User: The target is a DUF2949 domain-containing protein from Cyanophyceae.

Target sequence: MENRRFAQFVRFLEADLAIPTSDLLLALRHSEQNLSILPMILWQYGLISVTQLDQIFDWLYGNV

Starting nanobody, numbered sequentially along the chain: EVQLVESGGGLVQPGGSLRLSCAASGFTISTYVMSWVRQAPGKGLEWIGTIMTSGRIYYNPSLKSLVTISRDNSKNTLYLQMNSLRAEDTATYYCAAQEAVDEPVGEILPLYWGQGTTVTVSS

The two are predicted to dock like this:
């Protein structure tokens, strides 16, 4: 993922989904910065709802 | 008791196709978030795609043209159709399941994995 897109994604998570920075840092450490598994890590750790998981996937991969 | 059993793996020639199955028991797959993930030898996990409880499907963009996820609720089975297989698609393929919850719970949710099914793409 490009650095600009990564920054936009983090902003989306924090600003639009209101995910606390501490939760994001936890998930990023466990994903080893691998963004392909980050939504599943957030989901696994109970940090997001199923609705938020859908919103994250839609942001990342829902191009239509 | 929750169980996931993958099947359908094996040896396939480059350019070939294969359909993997994930038979679920102990829960109804339409009420869980279901995913396919793979791990090539010596590599980390690579997410393939996820089907939401609504039926909406998301794919890893690097694999989107090669794979199709579907489920058959009457058989409680998740499928991964793979086409135009290449040597780099050699991996162990896992299905994973997690119960859908409407709010963050602040604790680790059970994530159920199958034992995996191995796909080898070799000439």
């Amino acid at each position: 993922m490009e650095n600009r897109r990564f920054a936009q994604f983090v902003r989306f998570l924090e600003a639009d989904l209101a995910i606390p920075t501490s939760d994001l840092l936890l998930a990023l450490r466990h994903s080893e910065q691998n963004l392909s598994i980050l939504p599943m890590i957030l989901w696994q750790y109970g940090l997001i709802s199923v609705t938020q998981l859908d919103q994250i996937f839609d942001w990342l991969y829902g191009n239509v | 008791e929750v169980q996931l059993v993958e099947s359908g793996g094996g040896l396939v020639q480059p350019g070939g196709s294969l359909r993997l199955s994930c038979a679920a028991s102990g829960f109804t797959i339409s009420t869980y978030v279901m995913s396919w993930v793979r791990q090539a030898p010596g590599k980390g996990l690579e997410w393939i795609g996820t089907i939401m409880t609504s039926g909406r499907i998301y794919y890893n963009p690097s694999l989107k043209s090669l794979v199709t996820i579907s489920r058959d609720n009457s058989k409680n089975t998740l499928y991964l159709q793979m086409n135009s297989l290449r040597a780099e698609d050699t991996a162990t393929y896992y299905c994973a399941a997690q119960e859908a919850v409407d709010e963050p719970v602040g604790e680790i949710l059970p994530l159920y994995w199958g034992q995996g099914t191995t796909v080898t793409v070799s000439s």

Model: All structures and binding outcomes here are computed predictions, with no experiments behind them.

User: What does p.Tyr58His/p.Leu109Ile do to the binder?

Model: Computed binding stays about level, so the starting design is kept. In CDR2, His58 retains tyrosine's hydrogen bond to the target's Asp54 side chain and its contact with Phe57, but loses the Asp54 backbone bond and the Asp58 contact. Binder Arg56 gains a salt bridge to Asp54, which may compensate. In CDR3, Ile109 preserves the backbone bond to target Gln44 and also reaches Trp43.

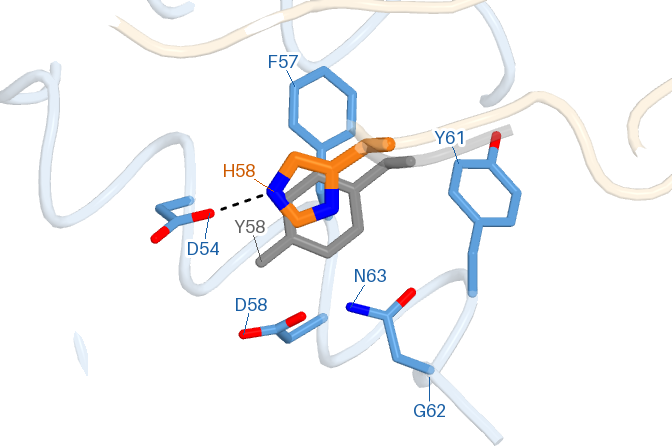
Binder p.Tyr58His, with the old side chain gray, the new one orange, and target residues including Asp54, Phe57 and Asp58 blue. Only one of the repeated predictions is pictured each time, with dashes for its possible hydrogen bonds; the text counts only contacts that most of the models share.

User: What about p.Tyr58Asp?

Model: It is predicted to impair binding and is dropped. The complex cannot be modelled reliably, so the new contacts are unknown. Plausibly, it hurts to remove a ring from target Phe57 while placing a negative charge near Asp54 and Asp58.

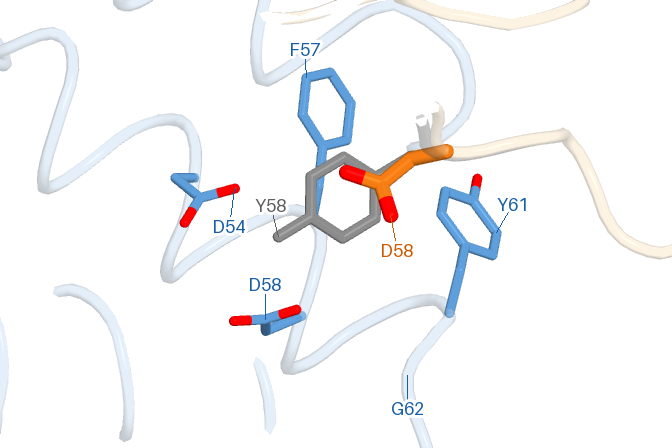
Binder p.Tyr58Asp beside target Asp54, Phe57 and Asp58.

User: How does p.Val101Ser/p.Glu107Ser fare?

Model: The pair is predicted to be harmless, but is not adopted. Ser101 gives up valine's contact with target Trp43, yet both CDR3 positions keep their backbone hydrogen bonds, 101 to target Val50 and 107 to Gly46. Such bonds need no particular side chain, which may explain the tolerance.

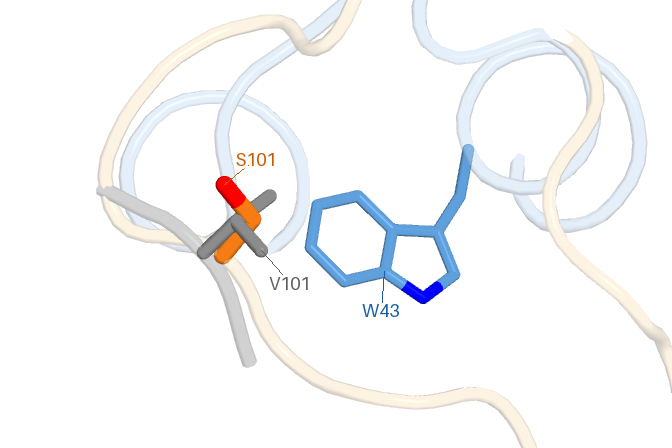
Binder p.Val101Ser beside target Trp43.

User: And p.Asp102Gly/p.Ile108Pro?

Model: It ranks about the same, leaving the starting design in place. Binder position 102 only grazes target Ser49 and Val50 with either residue. Pro108 rests against target Tyr45, which isoleucine hardly reaches, while binder Glu107 loses its backbone bond to target Gly46. The gain and loss may cancel.

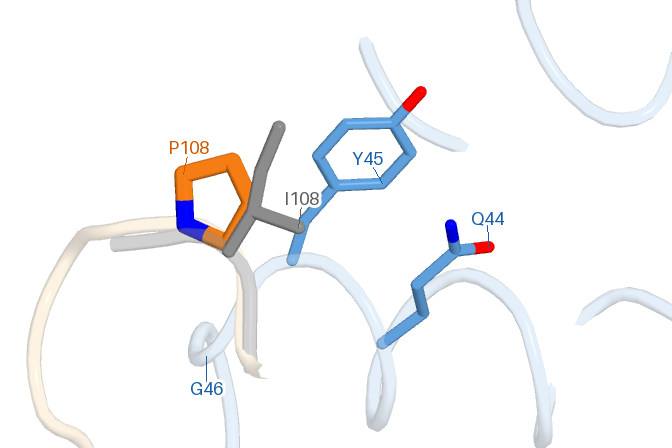
Binder p.Ile108Pro with target Gln44, Tyr45 and Gly46.

User: What happens with p.Gln98Val/p.Ile108Arg?

Model: Computed binding is essentially unchanged, and neither substitution is kept. In CDR3, Val98 still lies against target Trp43 but cannot make glutamine's hydrogen bond to it. Arg108 gains contact with target Tyr45, while its neighbours Glu107 and Leu109 lose their contacts with target Gly46.

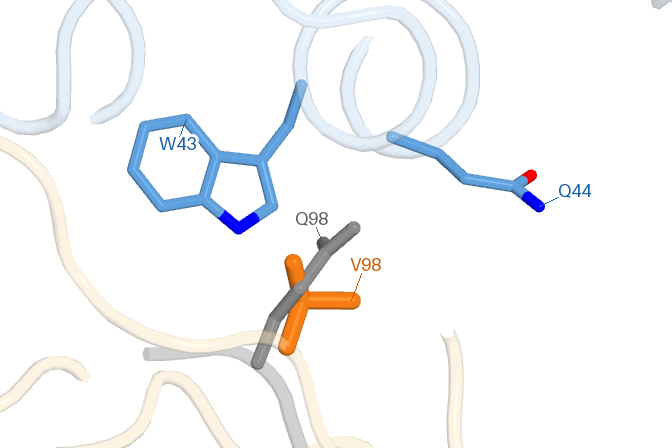
Binder p.Gln98Val with target Trp43 and Gln44.

User: What does p.Leu109Arg/p.Leu111Ile do?

Model: It is predicted to boost binding greatly and becomes the best design so far. Arg109 keeps leucine's backbone bond to target Gln44 and contact with Gly46, and adds contact with Trp43 and a hydrogen bond to the Ile48 backbone. Arginine seems well suited, since its long stem can lie along a ring while its tip donates hydrogen bonds.

Ile111 meets target Gln44 as leucine does. Elsewhere, binder Trp113 gains contact with target Met40, while target Trp43 loses its contact with binder Val33 and its hydrogen bond to Gln98. The contacts point toward Arg109, but the trial does not separate the substitutions.

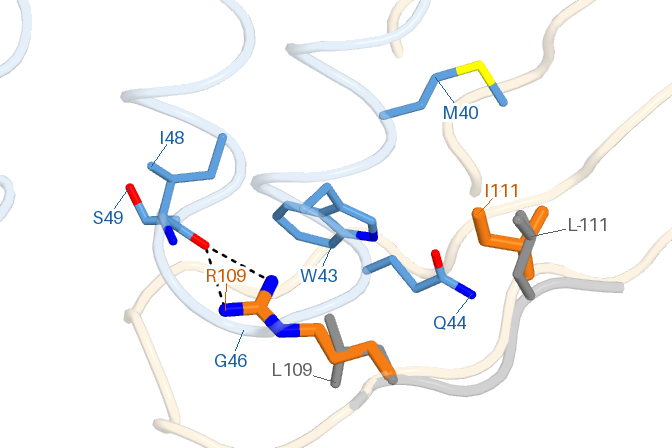
Binder p.Leu109Arg/p.Leu111Ile with target Met40, Trp43, Gln44, Gly46 and Ile48.

User: From that design, what about p.Met52Arg/p.Arg109Thr?

Model: Computed binding goes down sharply, and the pair is discarded. No dependable model of the complex emerges. Met52, in CDR2, normally sits against target Leu53, Asp54 and Phe57, a largely hydrophobic patch that may resist arginine. Threonine is probably too short to replace Arg109's reach to target Ile48. Either change could be responsible.

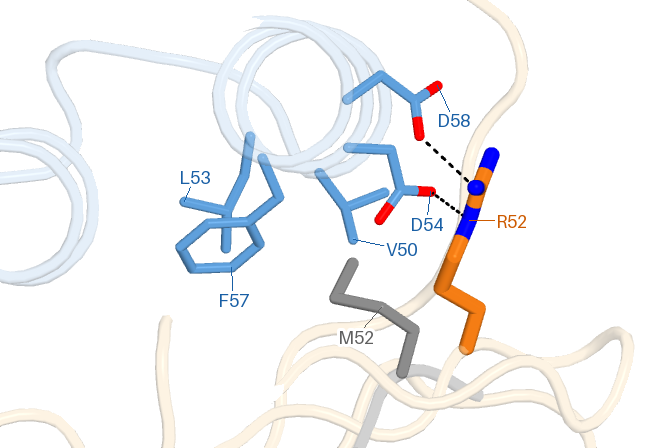
Binder p.Met52Arg near target Leu53, Asp54 and Phe57.

User: How about p.Val101Asp?

Model: It is predicted to be very harmful and is not kept. Asp101 preserves the backbone bond to target Val50 but loses Trp43, and binder Val33 and Val37 lose target Leu53 and Met40, respectively. Serine also gives up Trp43, with no evident cost in the earlier paired trial, so the likelier problem is a negative charge at this spot.

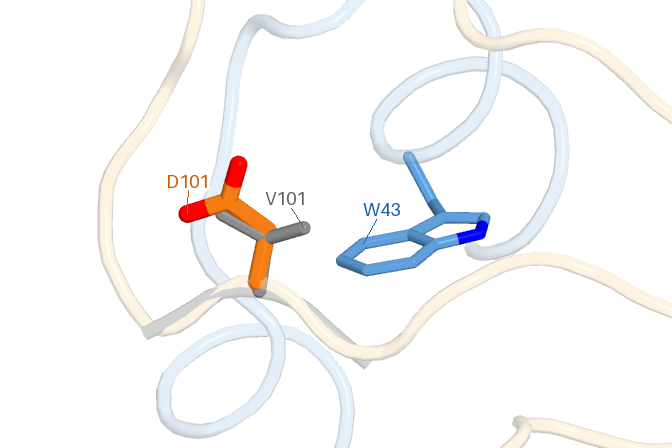
Binder p.Val101Asp next to target Trp43.

User: What comes of p.Glu107Leu/p.Ile111Arg?

Model: It ranks far lower, so the best design so far stands. Leu107 loses the backbone bond to target Gly46. Arg111 stays against target Gln44 and adds a hydrogen bond to it, but hydrophobic contacts with target Met40, Val50 and Leu53 disappear elsewhere. An extra hydrogen bond apparently cannot offset these losses.

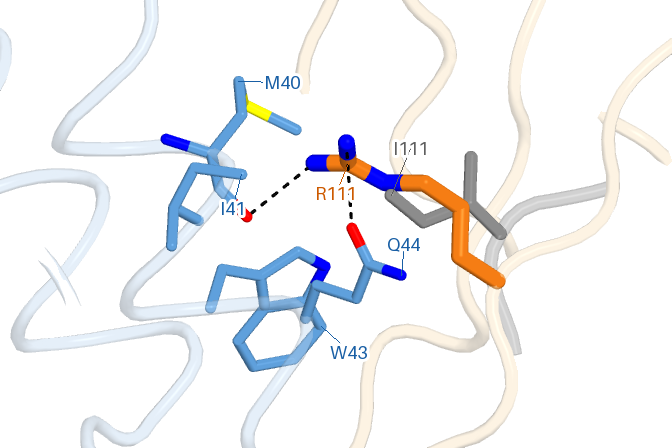
Binder p.Ile111Arg with target Met40, Trp43 and Gln44.

User: And p.Gln98Val/p.Glu103Leu?

Model: This is predicted to diminish binding severely and is dropped. Val98 keeps the contact with target Trp43, while Leu103 loses glutamate's faint touch on Ser49. Binder Val37, Ala100 and Val101 also part from target Met40, Val50 and Trp43, respectively. Val98 is tolerated in an earlier trial, but with a different background and partner, so the blame cannot be assigned to Leu103 alone.

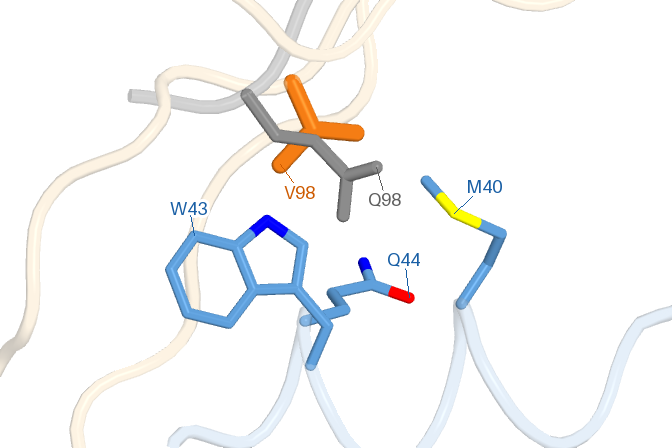
Binder p.Gln98Val near target Met40, Trp43 and Gln44.

User: What is the effect of p.Tyr58Asn/p.Glu103Phe?

Model: Computed binding goes down steeply, and neither change is retained. The binder's placement is too uncertain to read contacts from. Tyr58 normally hydrogen-bonds to target Asp54 and leans on Phe57 and Asp58, whereas binder Glu103 is peripheral. Losing the ring is therefore a reasonable suspect, though it is not isolated here.

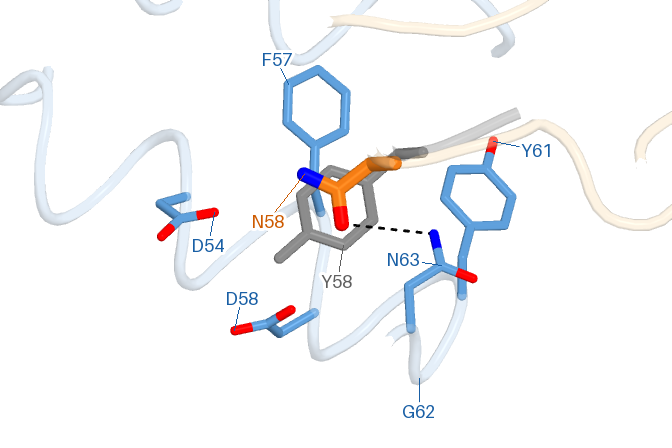
Binder p.Tyr58Asn with target Asp54, Phe57, Asp58 and Tyr61.

User: How does p.Gly106Glu/p.Arg109Tyr compare?

Model: It ranks lower and is set aside. Glu106 loses glycine's backbone bond to target Gly46, and neighbouring Val105 loses its own, perhaps because the loop relies on glycine's flexibility. Tyr109 keeps the backbone bond to target Gln44 but lacks arginine's contacts with Trp43 and Ile48.

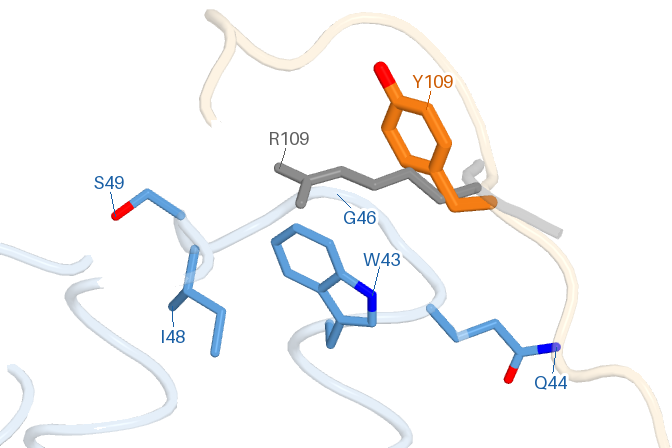
Binder p.Arg109Tyr with target Trp43, Gln44, Gly46 and Ile48.

User: What about p.Met52His/p.Ile111Ser?

Model: It is predicted to impair binding greatly and is rejected. There is no trustworthy bound structure to inspect. Rigid, polar histidine may fit target Leu53 and Phe57 less well than flexible methionine, and serine offers less surface than isoleucine to target Gln44.

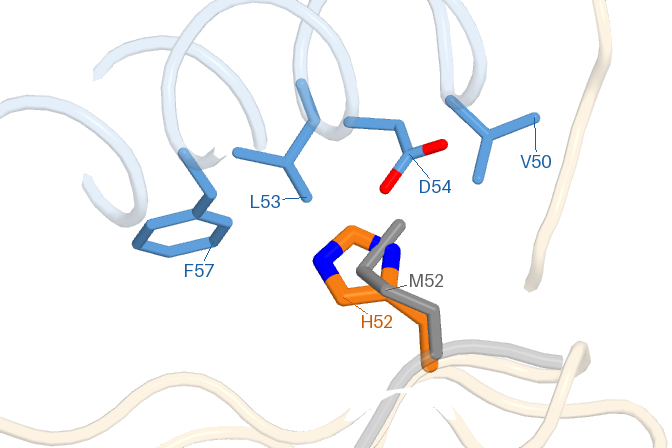
Binder p.Met52His beside target Leu53, Asp54 and Phe57.

User: What does p.Ile108Gln do?

Model: It ranks much lower, so isoleucine stays. In the best design so far, Ile108 rests against target Tyr45, whereas glutamine only skims Gln44 and Tyr45. Other contacts rearrange, with gains at target Trp43 and losses at Leu53 and Asn34. The polar amide may be a poorer partner for the tyrosine ring.

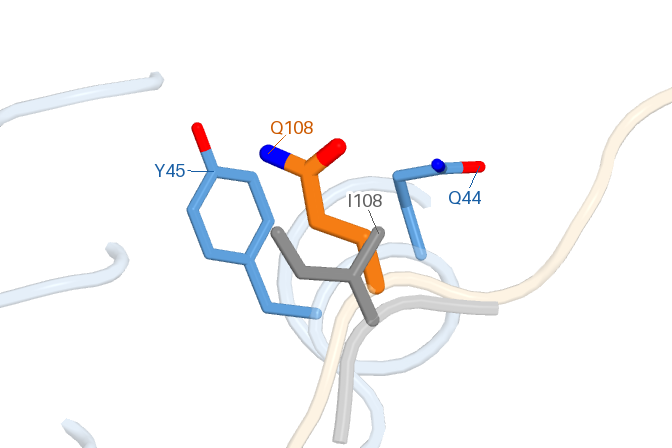
Binder p.Ile108Gln with target Gln44 and Tyr45.

User: And p.Glu99Lys/p.Val105Ile?

Model: Computed binding goes up, making this the best design so far. In CDR3, Glu99 scarcely meets target Trp43, while Lys99 hydrogen-bonds to it through its own backbone. Ile105 loses valine's backbone bond to target Gly46. Contacts appear at target Ile37, Ser49 and Gly62, but binder Val101 lets go of target Trp43 and Val50. This mixed exchange does not clearly explain the gain.

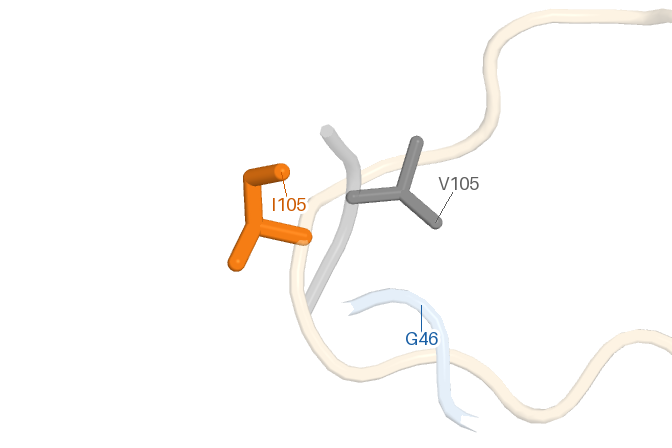
Binder p.Val105Ile beside target Gly46.

User: On that background, how does p.Met52Asn fare?

Model: It is predicted to be strongly harmful, and methionine stays. Asn52 gains a hydrogen bond to target Asp54 but gives up methionine's close fit against Leu53, Asp54 and Phe57. Binder Tyr58 also loses its bond to the Asp54 backbone. This single substitution suggests that nonpolar coverage matters more here than an added polar bond.

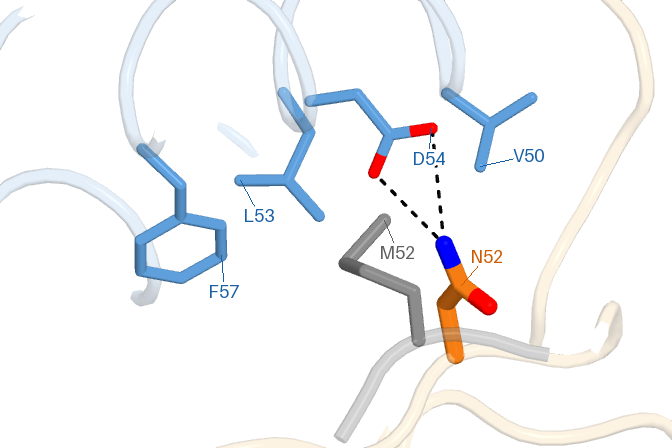
Binder p.Met52Asn with target Val50, Leu53, Asp54 and Phe57.

User: What happens with p.Ile105Thr/p.Ile111Met?

Model: The pair is predicted to diminish binding and is not carried forward. Thr105 restores the backbone bond to target Gly46, and Met111 contacts target Met40 and Gln44 just as isoleucine does. Other contacts come and go, leaving no clear cause.

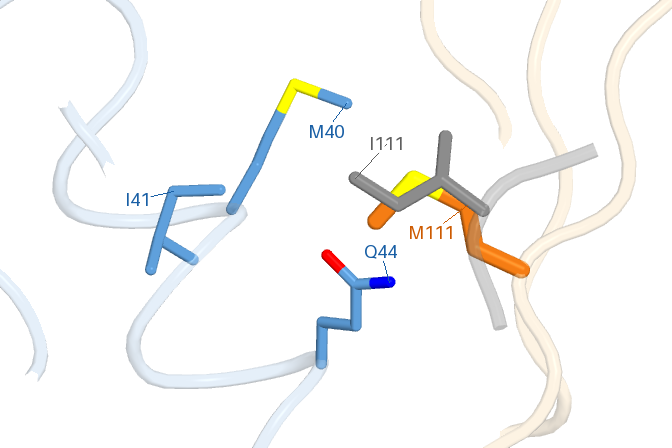
Binder p.Ile111Met near target Met40, Ile41 and Gln44.

User: What about p.Ile108Arg alone?

Model: It is predicted to improve binding and is adopted. Arg108 keeps isoleucine's contact with target Tyr45. Binder Ile111 gains target Trp43, while Val33 and Met52 lose target Leu53 and Ser35 loses target Met40. Arginine's long stem and flat, charged tip may suit the tyrosine ring better than glutamine's shorter side chain does. Its earlier neutral result, paired with p.Gln98Val on the starting design, suggests that the benefit depends on context.

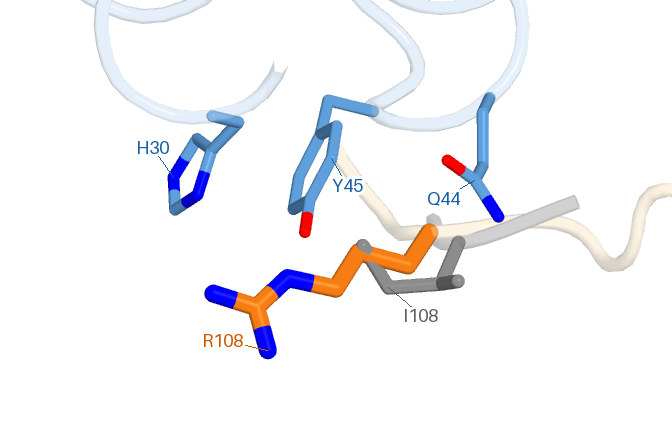
Binder p.Ile108Arg with target His30, Gln44 and Tyr45.

User: Which design is best overall?

Model: The one carrying p.Glu99Lys/p.Val105Ile/p.Ile108Arg/p.Leu109Arg/p.Leu111Ile, all in CDR3. It ranks far higher than the start, and its interface is predicted with confidence.

Final sequence: EVQLVESGGGLVQPGGSLRLSCAASGFTISTYVMSWVRQAPGKGLEWIGTIMTSGRIYYNPSLKSLVTISRDNSKNTLYLQMNSLRAEDTATYYCAAQKAVDEPIGERRPIYWGQGTTVTVSS

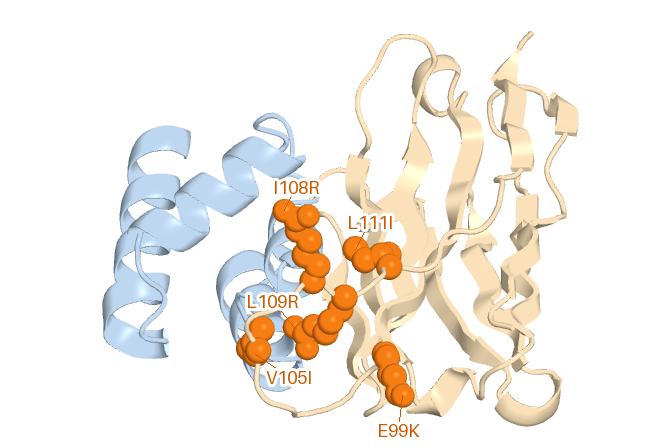
The whole final complex, with the target pale blue, the binder pale orange and side chains that differ from the start as orange spheres.

User: What does this target want from a binder?

Model: The predictions favor covering two patches. The first, from target Met40 to Ile48, is held mainly by CDR3. Favored there are Arg109, reaching target Trp43 and nearby backbone, together with Ile111 against target Met40, Trp43 and Gln44. Binder position 108 does best with a side chain that stays on target Tyr45, particularly arginine. Binder Gly106 bonds to the backbone of target Gly46, Gln98 lies on target Trp43, and framework Val37 and Trp113 cover target Met40.

The second patch comprises target Asp54, Phe57, Asp58 and Tyr61. Here the predictions favor flexible, nonpolar methionine at binder position 52 and a ring that can hydrogen-bond at 58, either tyrosine or, in a paired trial, histidine. Binder Trp47 adds aromatic contact and Arg56 a salt bridge to target Asp58, though neither is varied.

In the binder, the predictions disfavor polar or charged replacements at 52, small polar residues at 58, aspartate at 101 and glutamine at 108. Replacing Gly106, Arg109 or Ile111 also ranks lower, although only paired trials show it. A new hydrogen bond gained at the cost of hydrophobic contact is often predicted to be a poor trade.